# A minibinder for a bacterial histidine phosphatase family protein

Target sequence: MQTIYILRHFKVKDTITNKLNSKEFKTWIDLYDNSALEYLDIDIPQVDKVYVSSQNRAMMTADYFKLDYEQSDLLREVETFPFMNTRLKFSKHFWLIISRVLWLLNITSKETKQDTIKRAKEFIEQLKNNNQEETVLIISHGLFLSIFIKELRYRKYFGTTDFHLKNGVIYKLQLS

Starting binder sequence: DLDELVEKAPDFMDIVDEGLDYEAIKPFLKQLKKAVKKLVKQAKKNGNDEDTEDLKLLKAIIEKALDKL

Modelled complex:
Amino acid sequence: MQTIYILRHFKVKDTITNKLNSKEFKTWIDLYDNSALEYLDIDIPQVDKVYVSSQNRAMMTADYFKLDYEQSDLLREVETFPFMNTRLKFSKHFWLIISRVLWLLNITSKETKQDTIKRAKEFIEQLKNNNQEETVLIISHGLFLSIFIKELRYRKYFGTTDFHLKNGVIYKLQLS
Amino acid sequence: DLDELVEKAPDFMDIVDEGLDYEAIKPFLKQLKKAVKKLVKQAKKNGNDEDTEDLKLLKAIIEKALDKL
């Protein structure tokens, strides 16, 4: 594998501004992945294979370009969940930030940062075992792709990348 | 108050680089703990037992995160 292109799915149209209790936050998570996207007409590079996250917003991004792709659950975003059961109402940003802190510090009952690193490594091993693919496109999510890019850098894949990936922008990494 | 703190939260997409991102998390969590402590006192004063217990749980979650740093 020589070249890996990275695409963070198109931005989700999210109109929820009110504070949510834990049950309402769980409902919003599901609604988010079923919401419309802000599509952009971008140039998709020619590649030997396309891999796409199993989450709807990533598949919808690939479908917009009518790409043939392989779906992978390994490429899914770091899960967001209500970290406590409560009637207290918090902003969705509050729910998200605390969930990310718990993920970072490996103190969640759900996916931890180490779990995310493990599945990024597993996906890279799958790519290595498929020696006939020289160029691939990966359509996934912001936080997962940040972890994935770091793992690729350890394996000598370099490019102009920013850890704060923009939605709908293609980034290129090449084996050095 | 919580909303204001959340707007100033570190960018977790930039967290992948070691060291620098962890240093930003600690002061954020300390401020968050202080804000939640005030909410616990307010809920107790109002006699709202369910809110008080939920806010105490939230405070404990933040304290556990601080202990990991």

All structures and binding effects described here were computed, and would need experiments to confirm them.

## Two sites on the binder's fourth helix

With tyrosine in place of Asp54, the binder was predicted to bind the target far worse than the starting design. The aspartate had hydrogen-bonded to the target's Thr86 and rested against Leu88. Tyrosine touched both and reached Met84, but gave up the hydrogen bond, and the binder's Asp11 lost its own bond to the target's His164. Extra packing apparently could not replace these polar contacts, so Asp54 stayed.

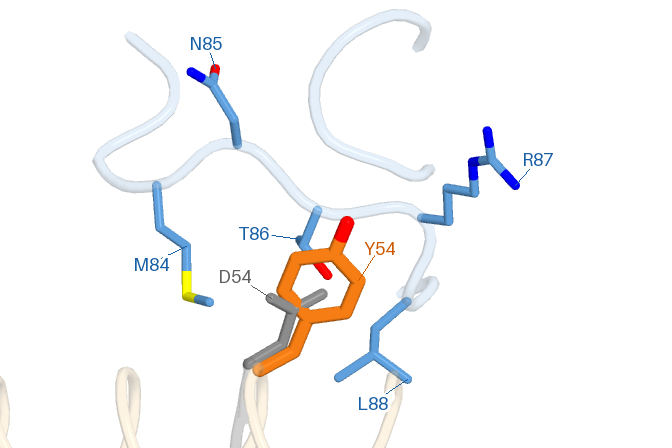
Tyrosine (orange) in place of Asp54 (gray), with target residues Met84 through Leu88 in blue. Each close-up shows one of several predicted models, with close polar atoms joined by dashes; the text counts only contacts that most of the models share.

For valine in place of Ala65, predicted binding was lower. Alanine had only grazed the target's Val101, Leu105 and Ile107, whereas valine pressed against Val101 and Leu105. Closer hydrophobic contact often helps, but here the larger side chain may have crowded the helix against the target. Alanine was kept.

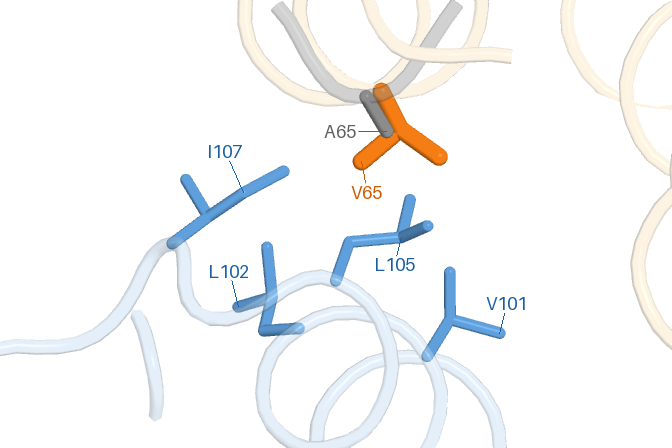
Valine in place of Ala65, with the target's Val101, Leu102, Leu105 and Ile107.

In the presence of valine in place of Asp54, modelled binding appeared greatly diminished. Valine still lay against the target's Thr86 and Leu88, but its side chain cannot hydrogen-bond. The binder's Asp17 also lost contact with the target's Phe163. Tyrosine and valine differ widely in size, so the missing bond to Thr86 was a plausible common cause. The starting sequence remained the best design so far.

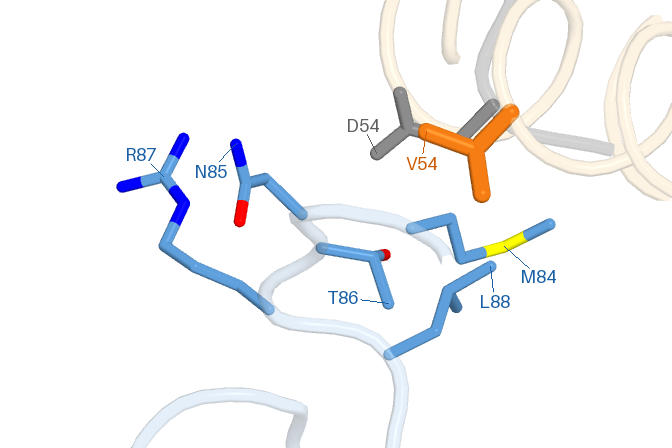
Valine in place of Asp54, alongside target residues Met84 through Leu88.

## The third helix and both ends of the fourth

Introducing methionine in place of Leu29 left the predicted grip on the target about the same. Leucine had touched the target's Val101, and the longer, flexible methionine also reached Ile98. Meanwhile, the binder's Tyr22 came away from the target's Leu105, perhaps offsetting the gain. Either hydrophobic side chain seemed to suit this site, and leucine stayed.

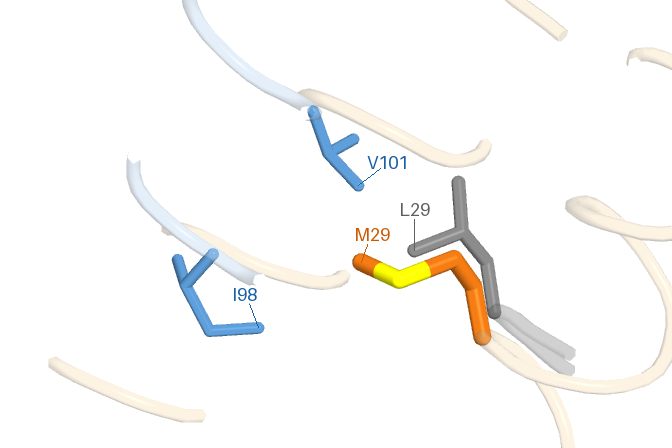
Methionine in place of Leu29, with the target's Ile98 and Val101.

The design with glutamate in place of Asp51 was expected to bind about as well as the best design so far. Both side chains rested on the target's Leu88. The mutation preserved the negative charge and added only a methylene group, which this contact apparently tolerated. It was not carried forward.

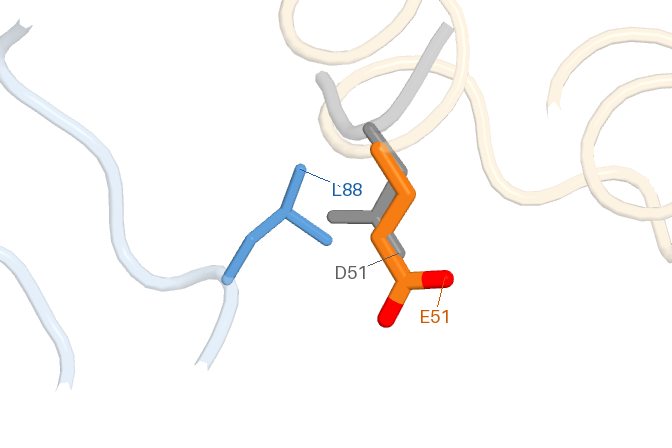
Glutamate in place of Asp51, next to the target's Leu88.

With tyrosine in place of Lys64, the binder was predicted to bind worse. Lysine had leaned on the target's Ile107, and tyrosine did the same without finding another partner. The contacts did not explain the decline, though the mutation did remove a positive charge and some flexibility. Lys64 was retained.

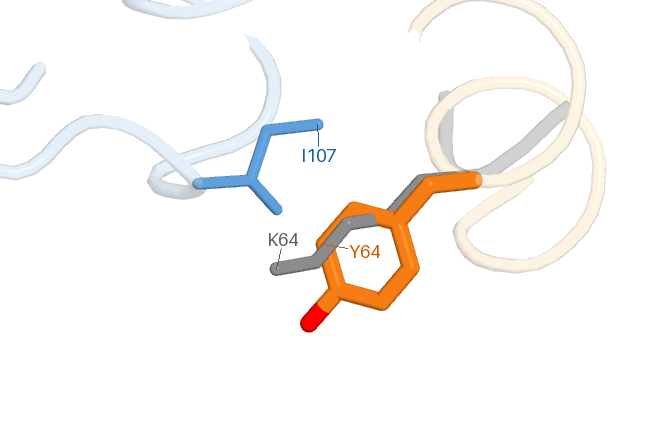
Tyrosine in place of Lys64, next to the target's Ile107.

For arginine in place of Leu69, computed binding was higher. Leucine, at the binder's C-terminus, had packed against the target's Leu105, while arginine held no lasting contact with the target. Elsewhere, the binder's Ile25 gained contact with the target's Val101, and the binder's Tyr22 left the target's Leu104. The benefit was therefore probably indirect: a charged end that is comfortable in water may have let the third helix settle differently. This became the best design so far, and later designs carried Arg69.

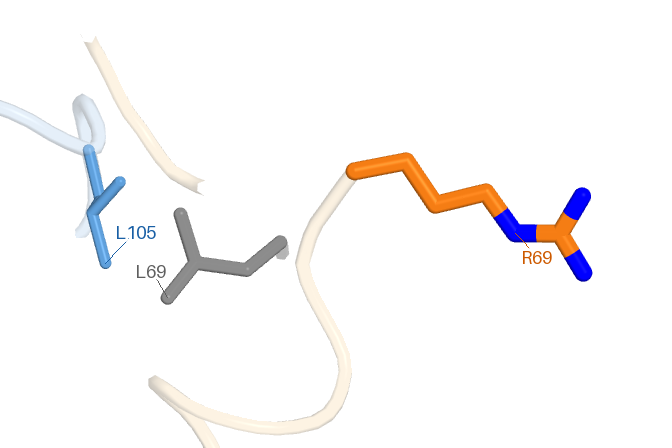
Arginine in place of Leu69, with the target's Leu105.

## Side chains facing Arg153, Phe94 and Arg87 of the target

In the presence of glutamate in place of Asp17, modelled binding appeared unaffected. In the Arg69 design, the aspartate formed a salt bridge with the target's Arg153 and lay against Phe163. Glutamate preserved both interactions, suggesting that either length of acidic side chain could reach the arginine. Aspartate stayed.

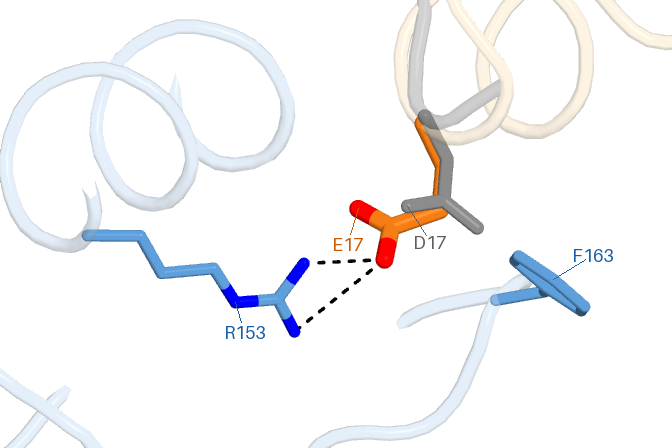
Glutamate in place of Asp17, with the target's Arg153 and Phe163.

Putting histidine in place of Leu32 greatly loosened the predicted grip. Leucine, on the third helix, had only brushed the target's Phe94 and Ile98. Histidine packed against Phe94, and new contacts appeared elsewhere, including hydrogen bonds from the binder's Asp3 to the target's Ser91. However, the binder's Ala9, Phe12 and Met13 lost contact with the target's Ile97, Leu104 and Gly142, respectively. A polar ring in this hydrophobic setting may have disturbed how the binder's helices fitted together. The mutation was dropped.

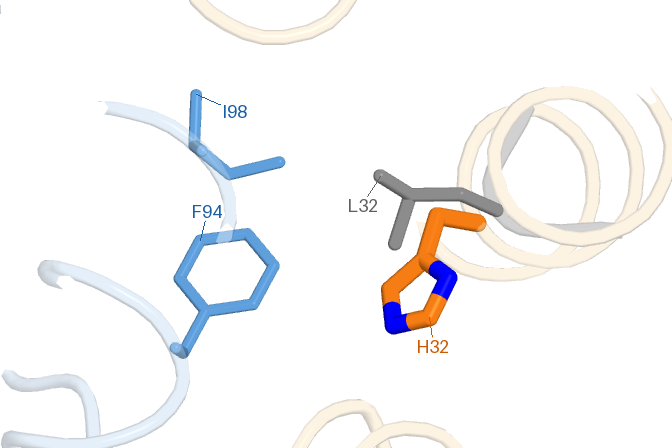
Histidine in place of Leu32, with the target's Phe94 and Ile98.

The design with tryptophan in place of Glu50 was expected to bind far worse than the best design so far. Both residues, near the start of the fourth helix, only skimmed the target's Arg87, so the contacts offered little explanation. Losing a negative charge near the arginine, or exposing a large aromatic ring, could have contributed. Glu50 remained.

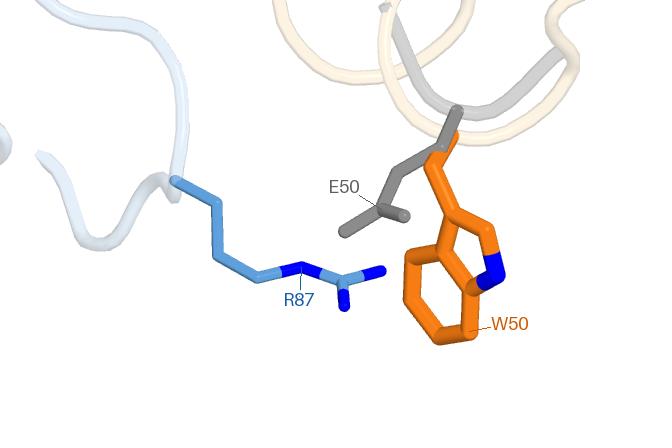
Tryptophan in place of Glu50, near the target's Arg87.

## The second helix and the loop after it

With serine in place of Glu18, the binder was predicted to bind better. Glutamate had had no consistent partner on the target, and serine made only glancing contact with the target's Lys150. The neighboring binder residue, Asp17, however, gained a hydrogen bond to Lys150 involving the backbone. A small polar residue may have let the end of the helix sit more favorably. This design, with Ser18 and Arg69, became the best design so far.

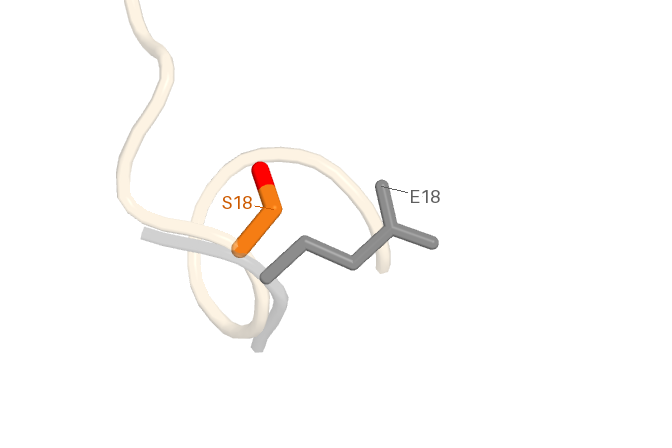
Serine in place of Glu18, with no target residue close enough to be drawn.

For leucine in place of Gly19, computed binding was much lower. This loop glycine had grazed the target's Lys150, and leucine made no stable contact. The binder's Phe12 also lost the target's Leu104, while the binder's Met13 lost the target's Ser146 and His164. Glycine allows backbone angles that are difficult for leucine, so the loop may have needed it to position the second helix. Gly19 was kept.

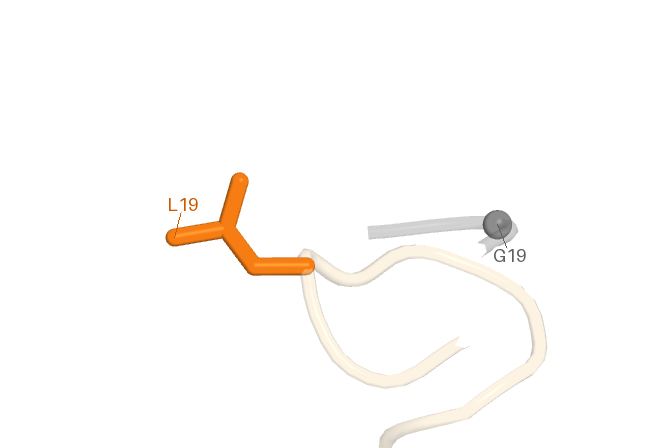
Leucine in place of Gly19, with the old binder laid onto the new pose and no target residue near enough to show.

In the presence of histidine in place of Phe12, modelled binding appeared sharply diminished. Phenylalanine had nestled against the target's Arg100, Val101 and Leu104, but histidine kept only a faint contact with Arg100. The binder's Ala9 also parted from the target's Ile97, and the binder's Met13 from the target's Gly142 and Ser146. The smaller, more polar ring seemed a poor match for this largely hydrophobic patch, and phenylalanine stayed.

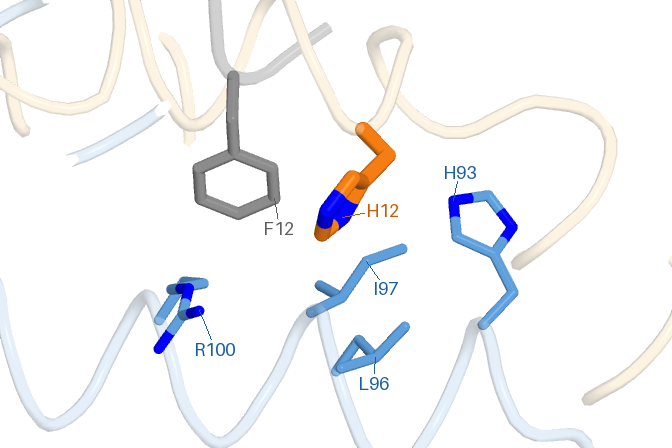
Histidine in place of Phe12, with the old binder laid onto the new pose and the target's His93, Leu96, Ile97 and Arg100.

## Contacts along the second and fourth helices

Introducing aspartate in place of Glu50 left the predicted grip essentially unchanged. The shorter side chain gave up the slight contact with the target's Arg87, and the binder's Asp14 no longer packed against the target's His164. Together with the tryptophan result, this suggested that an acidic or polar character mattered more here than touching the arginine. The mutation was not adopted.

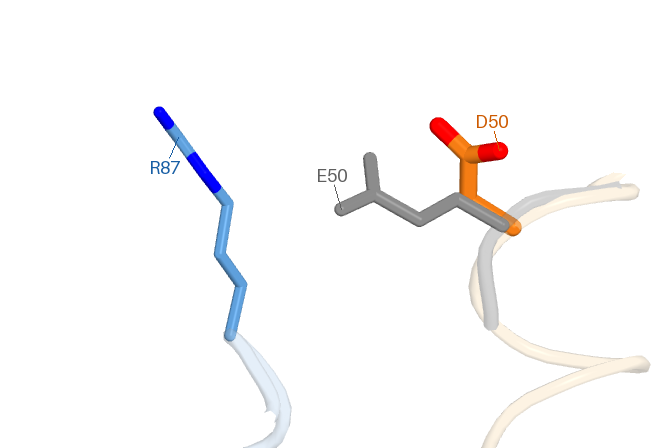
Aspartate in place of Glu50, near the target's Arg87.

The design with isoleucine in place of Val16 was expected to bind far worse than the best design so far. Valine had fitted against the target's Trp103, Ser146 and Ile147, with a backbone hydrogen bond to Lys150. Isoleucine kept only Trp103 and that bond. The binder's Met13 shifted from the target's Gly142 to Leu143, and the binder's Asp14 traded its hydrogen bond and packing with the target's His164 for contact with Phe163. One extra carbon was apparently enough to unseat the helix from a snug site, so valine remained.

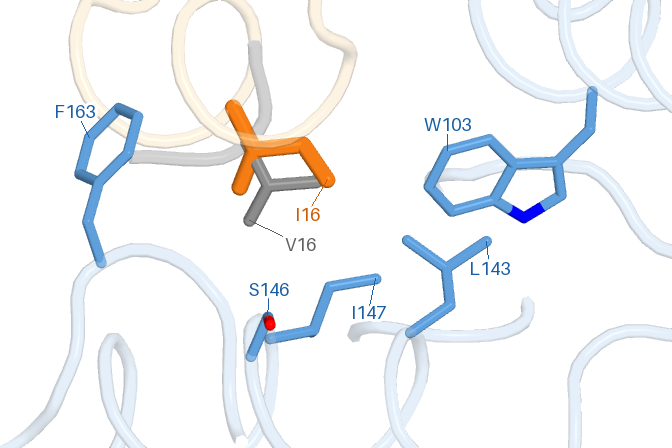
Isoleucine in place of Val16, with the target's Trp103, Leu143, Ser146, Ile147 and Phe163.

With leucine in place of Ala65, the binder was predicted to bind worse. Like valine earlier, leucine turned alanine's light touch into firm contact with the target's Val101 and Leu105. Elsewhere, the binder's Met13 lost the target's Ser146, its Ile25 lost the target's Leu104, and its Asp17 lost the hydrogen bond to the target's Lys150. Both larger residues thus pointed to limited room at this site, and alanine was kept.

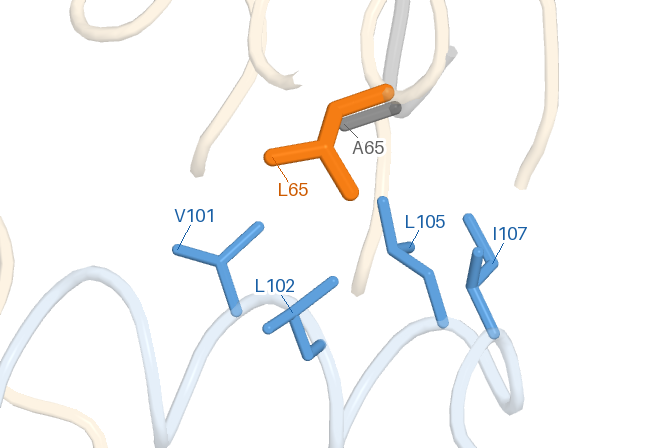
Leucine in place of Ala65, with the target's Val101, Leu102, Leu105 and Ile107.

For methionine in place of Ser18, computed binding was much lower. Serine's slight contact with the target's Lys150 disappeared, and methionine found no regular partner. The binder's Met13 also came away from the target's Ser146 and His164, and the binder's Asp21 from the target's Leu104. Serine had outperformed both glutamate and methionine, consistent with a preference for a short polar side chain at this helix end. Ser18 stayed.

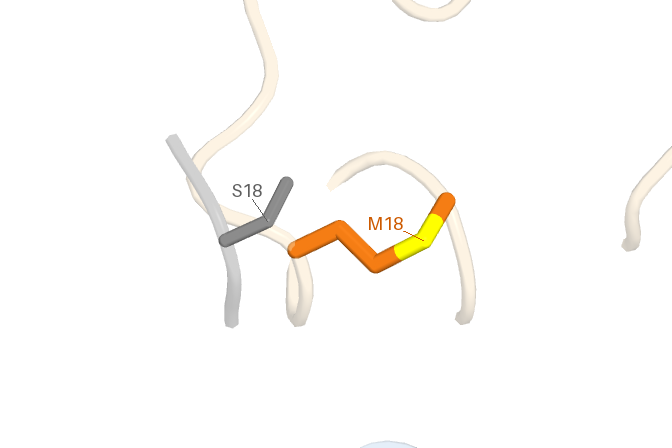
Methionine in place of Ser18, with the old binder laid onto the new pose and no target residue near enough to show.

## What the target wants from a binder

The best design overall had serine in place of Glu18 and arginine in place of Leu69. It was predicted to bind better than the starting design, and its interface was modelled with confidence.

Final binder sequence: DLDELVEKAPDFMDIVDSGLDYEAIKPFLKQLKKAVKKLVKQAKKNGNDEDTEDLKLLKAIIEKALDKR

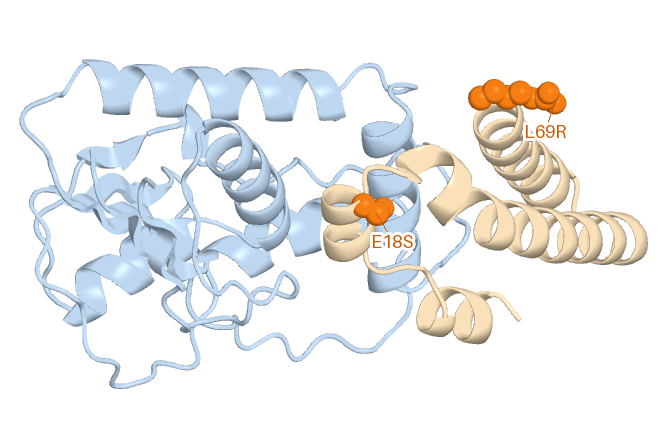
The whole final complex, with the target in pale blue, the binder in pale orange and the side chains that differ from the start as orange spheres.

The predictions favored hydrophobic coverage of the target helix running from His93 to Leu105. The binder supplied it through Phe12, which did better than histidine, and position 29, which accepted leucine or methionine, along with the unmutated Leu2, Val6, Ile15, Ile25 and Phe28. The binder's Val16 and Met13 covered the target's neighboring surface around Ser146, while its Leu55, Leu57, Leu58 and Ile61 lay along the target's loop from Phe83 to Phe90.

Among polar contacts, the models favored the binder's Asp54 bonding to the target's Thr86, and accepted either acid at position 17 opposite the target's Arg153. Binder positions 50 and 51 also took either acid. Residues with little direct contact mattered too, with the predictions preferring serine at binder position 18, glycine at 19 and arginine at 69.

The predictions argued against extra bulk at binder positions 16, 18, 19 and 65, histidine at 12 or 32, and tryptophan at 50 or tyrosine at 64. Overall, they favored preserving the close hydrophobic fit and the polar contacts around it over adding larger side chains.